# Fitting a minibinder to V-type ATP synthase subunit F

The surface to be covered is a patch of largely hydrophobic strands bordered by helices and loops. It belongs to subunit F of the V-type ATP synthase from Haploplasma modicum, and the binder is a helical miniprotein of 94 residues.

Target sequence: MKNNESIVCLGHDENALLFNSSGIRGIVVKDRSKLLDEINLLIKNDIKIILISDNFKKEVEEVRNELNGVYPIFLLLPLDGISKDGVEQIRKDVERATGINLF

Starting binder: SSEELSKEIDALIKKIEADEASSDDEEIRGGFNILIEMLLQLKVLLEEYDDPEIEEAIEELVKALKRLFQSVLRLRRRRRKKKKKKKKKKKKKK

Computed backbone of the complex, before any changes:
């Protein structure tokens, strides 16, 4: 399984983990007050692309206003629109293919 | 190349749109629509940045979205099989 070290997915629930099977690390940030700390850690670690729940649009804009460079690039995604049945199907597909439990 | 990847994204969007249009399950259609939205955003990113590192990242995301698309298709198939079983059971009832 190939890991992409330059991309991370941030979300407020387990939907952030949907891309783990593709080598894209997911991080669940349940506490909104800790989101900026997590983003700053990713910037320090030279993450190039941050996939992030569109629920966090305001926090993304605050960070963008403070950035002087091109990176990281934020991609706002409607992660919260993915149903529980869809997440469960993905978990089953990954377990069947790899033997790894995502959650 | 960037041009080849953009064409690949377009083709995938068209495939998902066809499956979305033929689905009457609102949750399944919602899943397909989210995939389309994600792919359109990747096209914008690909057009905005001329950077091999970004292009490689987008390629990996497209692979991930293809796998997610297959998972939604499998969910739809399982739900359709459940409906077919229920119809068969009703027909045999007297």
């Amino acid at each position: 399984m190939k890991n992409n070290e330059s991309i991370v997915c941030l979300g407020h629930d387990e939907n952030a983990l949907l891309f783990n099977s593709s080598g894209i690390r997911g991080i669940v940030v349940k506490d909104r007050s800790k989101l900026l700390d997590e983003i700053n850690l990713l910037i320090k670690n030279d993450i190039k692309i941050i996939l992030i729940s569109d629920n966090f649009k305001k926090e993304v804009e605050e960070v963008r206003n403070e950035l002087n460079g091109v990176y990281p690039i934020f991609l706002l995604l409607p992660l919260d629109g993915i149903s529980k049945d869809g997440v469960e199907q993905i978990r089953k597909d990954v377990e069947r293919a790899t033997g790894i439990n995502l959650f | 190349s960037s041009e080849e990847l953009s064409k690949e994204i377009d083709a995938l969007i068209k495939k998902i749109e066809a499956d979305e249009a033929s689905s009457d399950d609102e949750e399944i259609r919602g899943g397909f629509n989210i995939l389309i939205e994600m792919l359109l955003q990747l096209k914008v990113l690909l057009e905005e940045y001329d950077d091999p590192e970004i292009e490689e990242a987008i390629e990996e995301l497209v692979k991930a979205l293809k796998r997610l698309f297959q998972s939604v298709l499998r969910l739809r198939r399982r739900r359709r099989k459940k409906k077919k079983k229920k119809k068969k059971k009703k027909k045999k009832k007297k």

Every structure and outcome here is a computer prediction, and nothing is measured in a lab. Each variant mutates the best design so far, initially the starting binder. Residues are the binder's unless marked as the target's.

## Along helices 2 and 3

If we swap in Ile34Val on helix 2, does the predicted hold change? The starting binder cannot be placed reliably on the target, so the contacts of Ile34 are unknown.

Result: Not really. The variant does settle into a defined position, with Val34 against target Pro78, Gly81 and Ile82, but it is not kept.

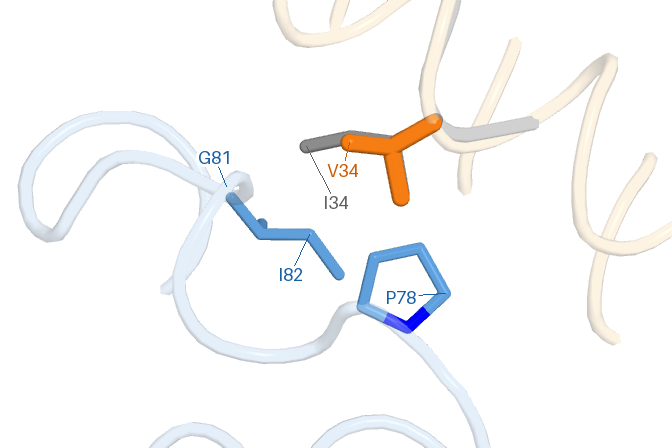
Ile34Val, with the old side chain gray, the new one orange, and target Pro78, Gly81 and Ile82 blue. These views use one predicted model apiece and draw its polar contacts as dashes; the text counts only contacts that most of the models share.

In which direction does Arg74Lys push predicted binding? Arg74, on helix 3, has no assignable partners.

Result: Nowhere; it stays put. The positive charge is preserved, and the placement remains uncertain.

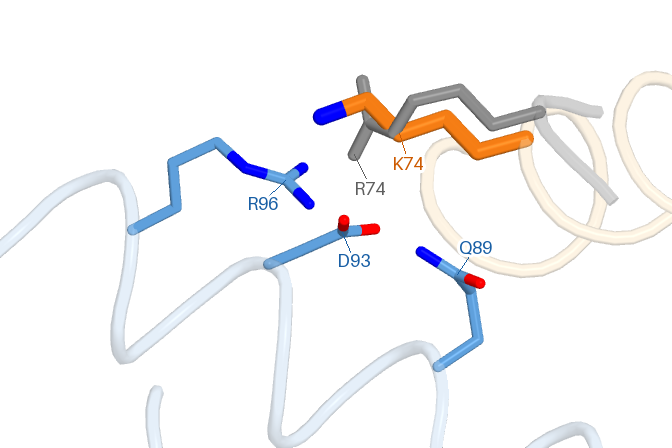
Arg74Lys with target Gln89, Asp93 and Arg96.

Is Glu56Gln, also on helix 3 and without known contacts, predicted to strengthen or weaken binding?

Result: Neither. Removing this charge leaves the docking unresolved.

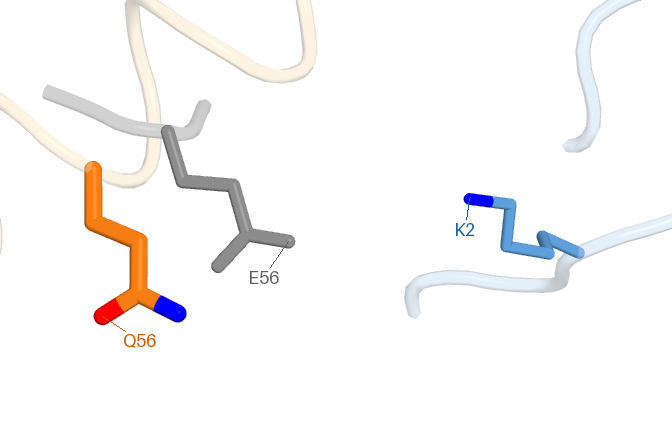
Glu56Gln with target Lys2.

Does Leu61Ser alter the modelled hold? Leu61 lies in helix 3, its partners undetermined.

Result: Yes, the binder is predicted to lose hold. No dependable structure shows why, but small, polar serine may give up useful hydrophobic packing.

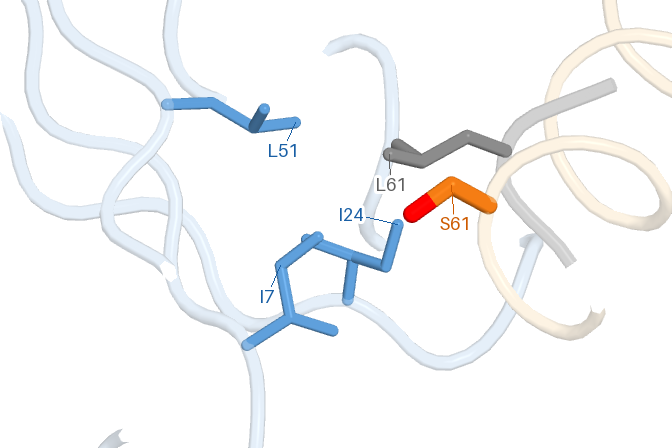
Leu61Ser with target Ile7, Ile24 and Leu51.

Which way does Leu75Ser, at another unplaced leucine farther along helix 3, move computed binding?

Result: It stays about level, and the binder's position is still unclear.

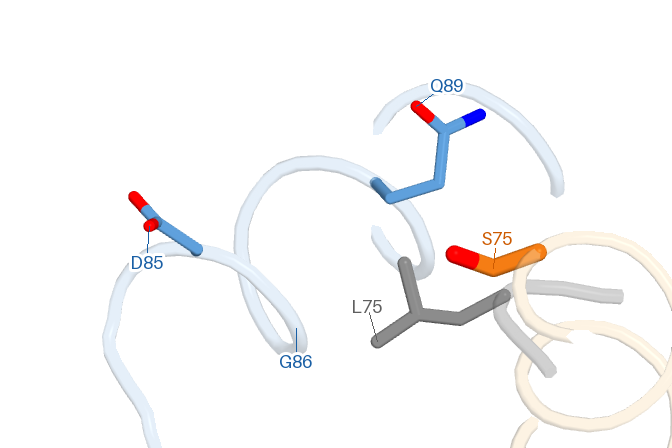
Leu75Ser with target Asp85, Gly86 and Gln89.

Back at Leu61, is Leu61Trp expected to strengthen or weaken binding?

Result: It is predicted to weaken it. Contacts remain uncertain, though tryptophan may be too bulky for the space leucine occupies.

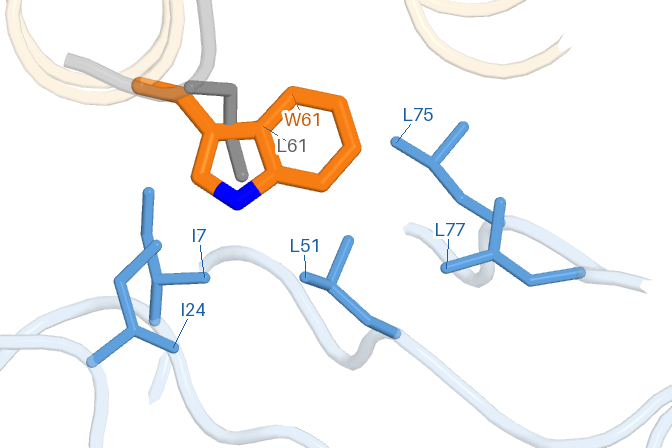
Leu61Trp with target Ile7, Ile24, Leu51, Leu75 and Leu77.

With Leu61Glu at the same position, does the modelled binder hold on any differently?

Result: Yes, its predicted hold loosens, again without reliable docking. The three replacements together suggest a need for a medium-sized hydrophobic side chain.

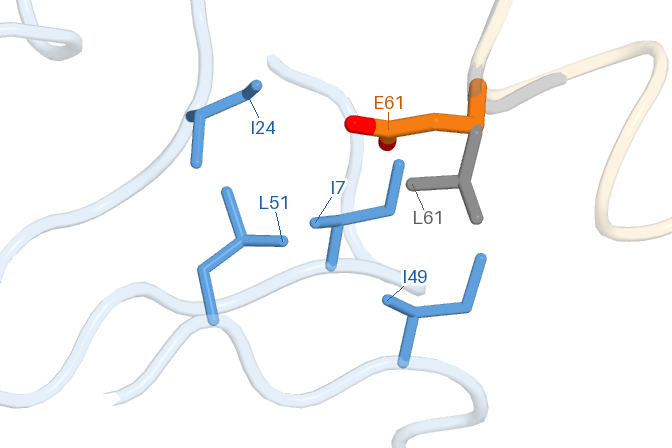
Leu61Glu with target Ile7, Ile24, Ile49 and Leu51.

In which direction does Ala57Leu push predicted binding? Ala57, on helix 3, has no established contacts.

Result: Sharply upward, and this variant becomes the best design so far. The binder now docks clearly, with Leu57 against target Asn3, Ile7, Lys48 and Ile49. Leucine probably fills a hydrophobic space that alanine cannot reach.

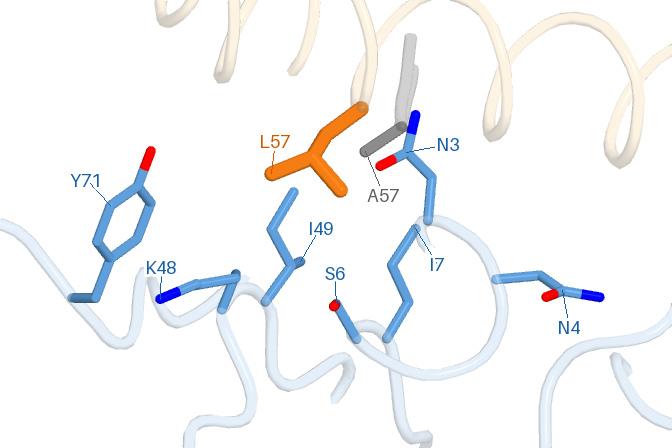
Ala57Leu with target Asn3, Ile7, Lys48 and Ile49.

Is Val72Glu predicted to strengthen or weaken binding? Val72, on helix 3, only grazes target Ile90.

Result: Neither. Glu72 finds no lasting partner and the binder shifts: Gln41 gains target Ile90, while Glu27 leaves target Ser83 and Ile34 leaves target Ile82. Position 72 seems peripheral, and valine stays.

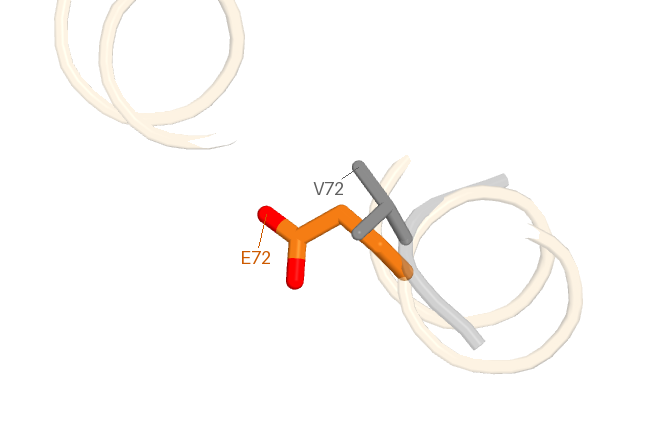
Val72Glu, with no target residue near enough to draw.

## Facing target residues 70 to 76

If we swap in Gln41Arg, does the predicted hold change? Gln41, on helix 2, rests on target Leu75 and hydrogen-bonds to the backbone of target Leu76.

Result: Yes, the predicted hold is far weaker. Arg41 keeps that bond and touches target Leu76, but Glu53, Leu57 and Ser71 lose their packing against target Tyr71, Asn3 and Ile90, respectively. The longer, charged side chain may disturb a close fit.

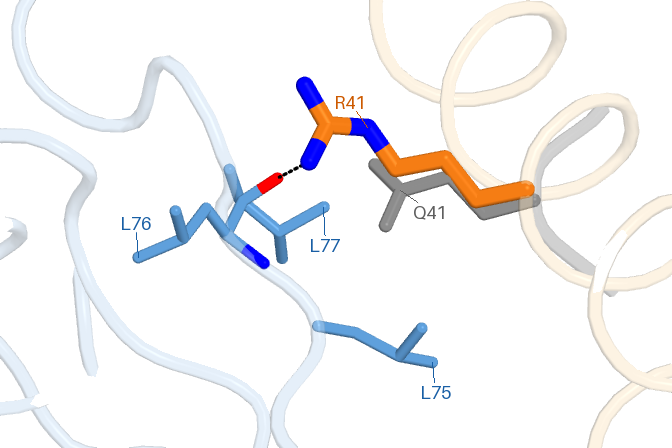
Gln41Arg with target Leu75, Leu76 and Leu77.

Where does Gln41His, replacing the same backbone-bonding glutamine, send computed binding?

Result: Steeply downward, and the binder can no longer be placed reliably. Histidine and arginine can both donate hydrogen bonds, so glutamine's particular size and shape probably matter.

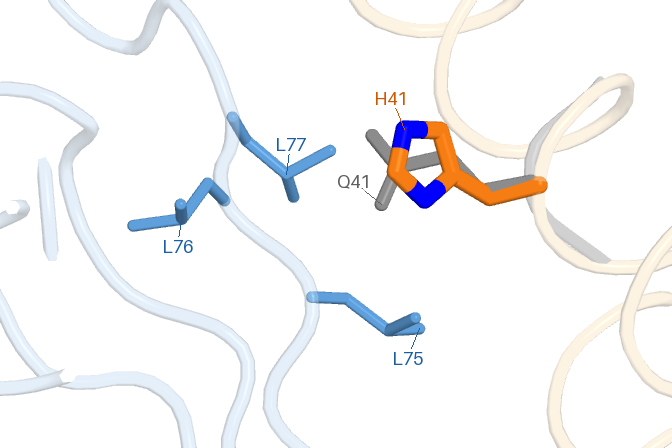
Gln41His with target Leu75, Leu76 and Leu77.

Is Tyr49Ile predicted to strengthen or weaken binding? Tyr49, in the loop between helices 2 and 3, leans on target Val70.

Result: It is predicted to weaken it greatly. Ile49 meets target Val94 instead, and Ser71 loses target Ile90. The aromatic ring may help seat the loop in a way that shorter, branched isoleucine cannot.

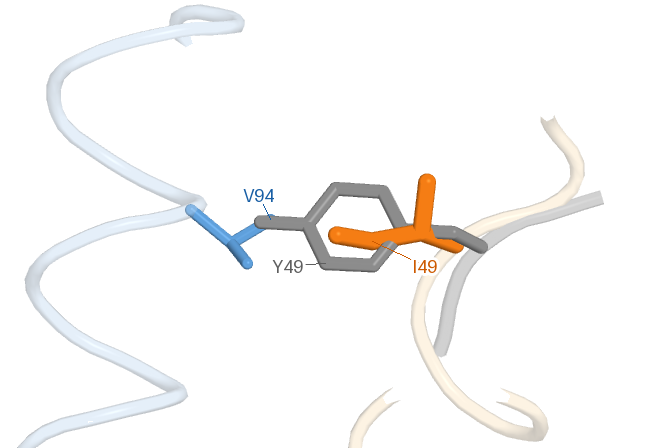
Tyr49Ile with target Val94.

## Near the target's amino terminus

Does Glu60Pro change the modelled hold? Glu60, on helix 3, lies against target Asn3.

Result: Yes, much of the predicted hold is lost. Pro60 only brushes target Asn3 and Asn4, and Leu68 parts from target Leu18. Proline lacks a backbone amide hydrogen and probably distorts the helix.

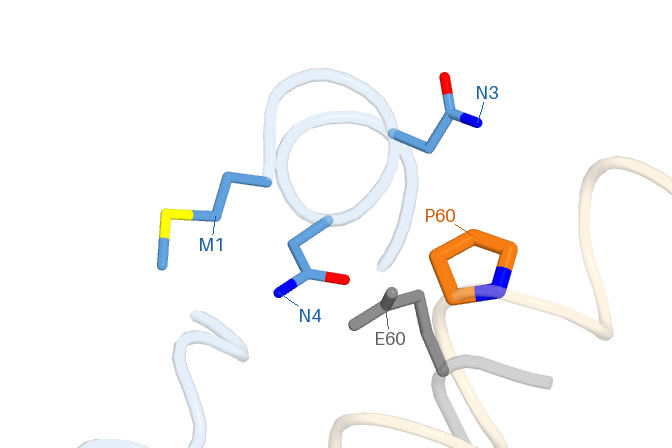
Glu60Pro with target Met1, Asn3 and Asn4.

In which direction does Glu60Arg, at the same contact with target Asn3, push predicted binding?

Result: Downward. Arg60 touches target Asn3 and hydrogen-bonds to its backbone, but Leu57 loses contact with that residue. The added bond may come at the expense of better packing nearby.

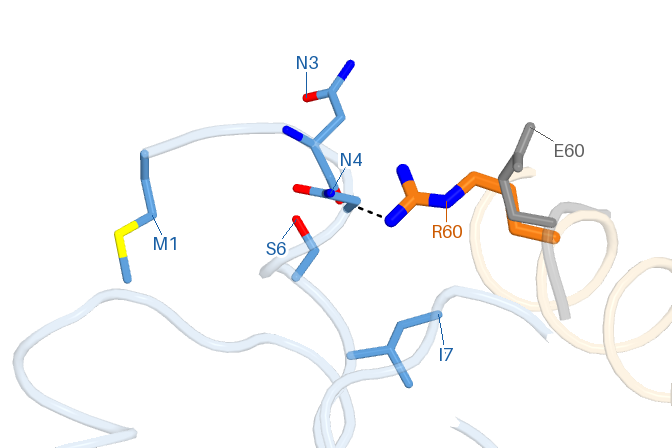
Glu60Arg with target Asn3, Asn4, Ser6 and Ile7.

Is Leu57Thr expected to strengthen or weaken binding? Leu57 nestles among target Asn3, Ile7, Lys48 and Ile49.

Result: It is predicted to weaken it severely, and the docking becomes uncertain. Like alanine, threonine is probably too short to anchor here.

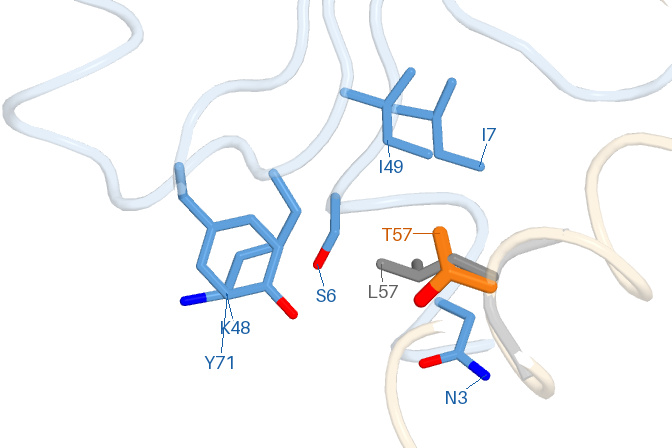
Leu57Thr with target Asn3, Ile7, Lys48 and Ile49.

## Toward the target's carboxyl end

With Arg79Glu, does the modelled binder hold on any differently? Arg79, on helix 3, lightly touches target Asp85 and Gly86.

Result: Yes, it is predicted to lose hold. Glu79 has no stable partner and the binder shifts, separating Glu27 from target Ser83 and Ser71 from target Ile90. Repulsion from target Asp85 is a plausible cause.

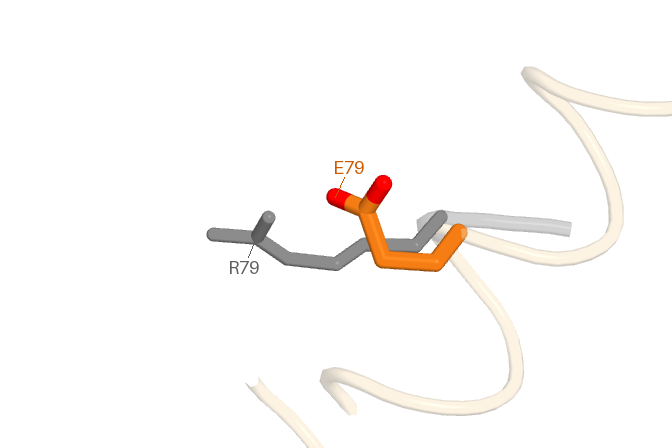
Arg79Glu, with no target residue near enough to draw.

Which way does Glu27Asp push computed binding? Glu27, on helix 2, touches and hydrogen-bonds to target Ser83.

Result: Strongly upward, making this the best design so far. Asp27 sits against target Ile82 and Ser83, bonding to both the side chain and backbone of that serine. Arg74 gains a salt bridge to target Asp93, while Ser71 loses target Ile90. The shorter side chain seems to fit this loop well enough to outweigh the like charge of nearby target Asp85.

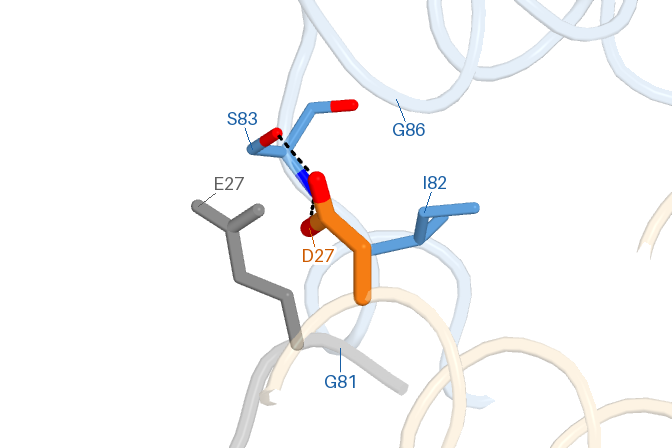
Glu27Asp with target Gly81, Ile82, Ser83 and Gly86.

Is Lys66Phe predicted to strengthen or weaken binding? Lys66, on helix 3, makes no consistent target contact.

Result: It is predicted to weaken it. Phe66 finds no steady partner either, and Leu68 loses target Ile90. The contacts at position 66 do not explain the drop.

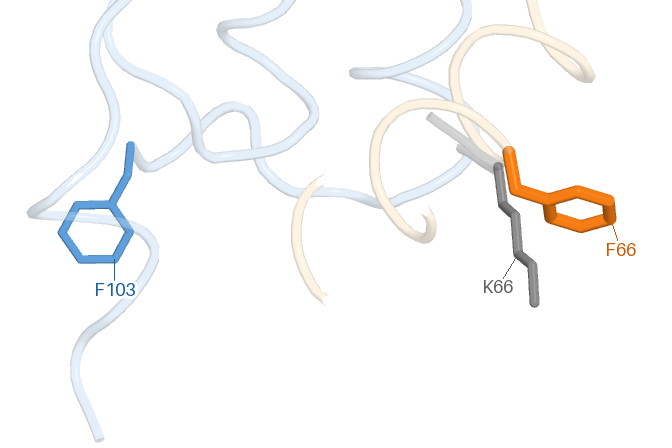
Lys66Phe with target Phe103.

If we swap Ile34Val into this background, does the predicted hold change? Ile34 now presses against target Leu18, Pro78, Leu79 and Ile82.

Result: Not really, so isoleucine stays. Val34 loses target Ile82 and Leu68 loses target Ile90, but valine keeps the other partners, which apparently suffice.

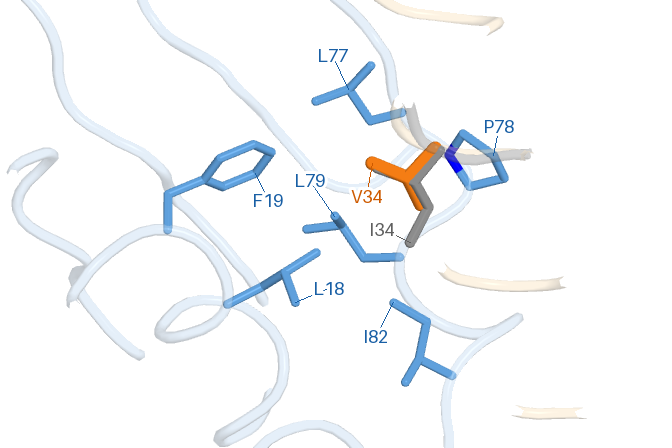
Ile34Val with target Leu18, Pro78, Leu79 and Ile82.

## The whole interface

The best design overall carries Glu27Asp+Ala57Leu and is predicted to bind far better than the start.

Final sequence: SSEELSKEIDALIKKIEADEASSDDEDIRGGFNILIEMLLQLKVLLEEYDDPEIEELIEELVKALKRLFQSVLRLRRRRRKKKKKKKKKKKKKK

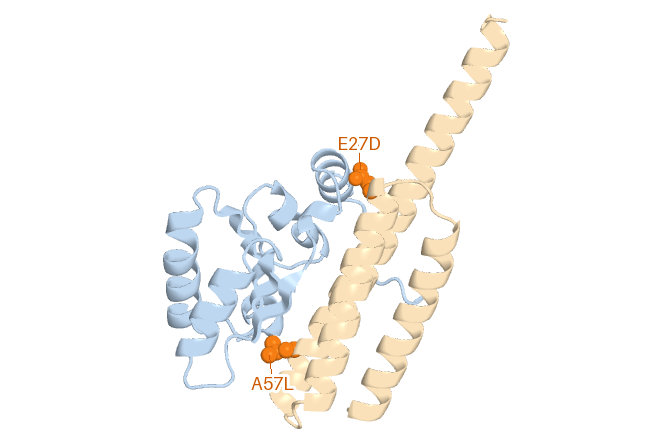
The final complex, with the target pale blue, the binder pale orange and the Glu27Asp+Ala57Leu side chains as orange spheres.

The predictions favor a hydrophobic center, with Leu57 and Leu61 covering target Ile7 and Ile49. Met38, Leu45, Ile54 and Leu68 extend the packing, though no variant tests them. Position 34 accepts isoleucine or valine.

Around that center, they favor glutamine at 41 for the backbone of target Leu76, tyrosine at 49 against target Val70, aspartate at 27 for target Ser83, and glutamate at 60 beside target Asn3. Position 79 prefers arginine, which forms a salt bridge with target Asp85 in the final model.

They disfavor short side chains at 57, polar or oversized ones at 61, arginine or histidine at 41, isoleucine at 49, proline or arginine at 60, phenylalanine at 66, and a negative charge at 79.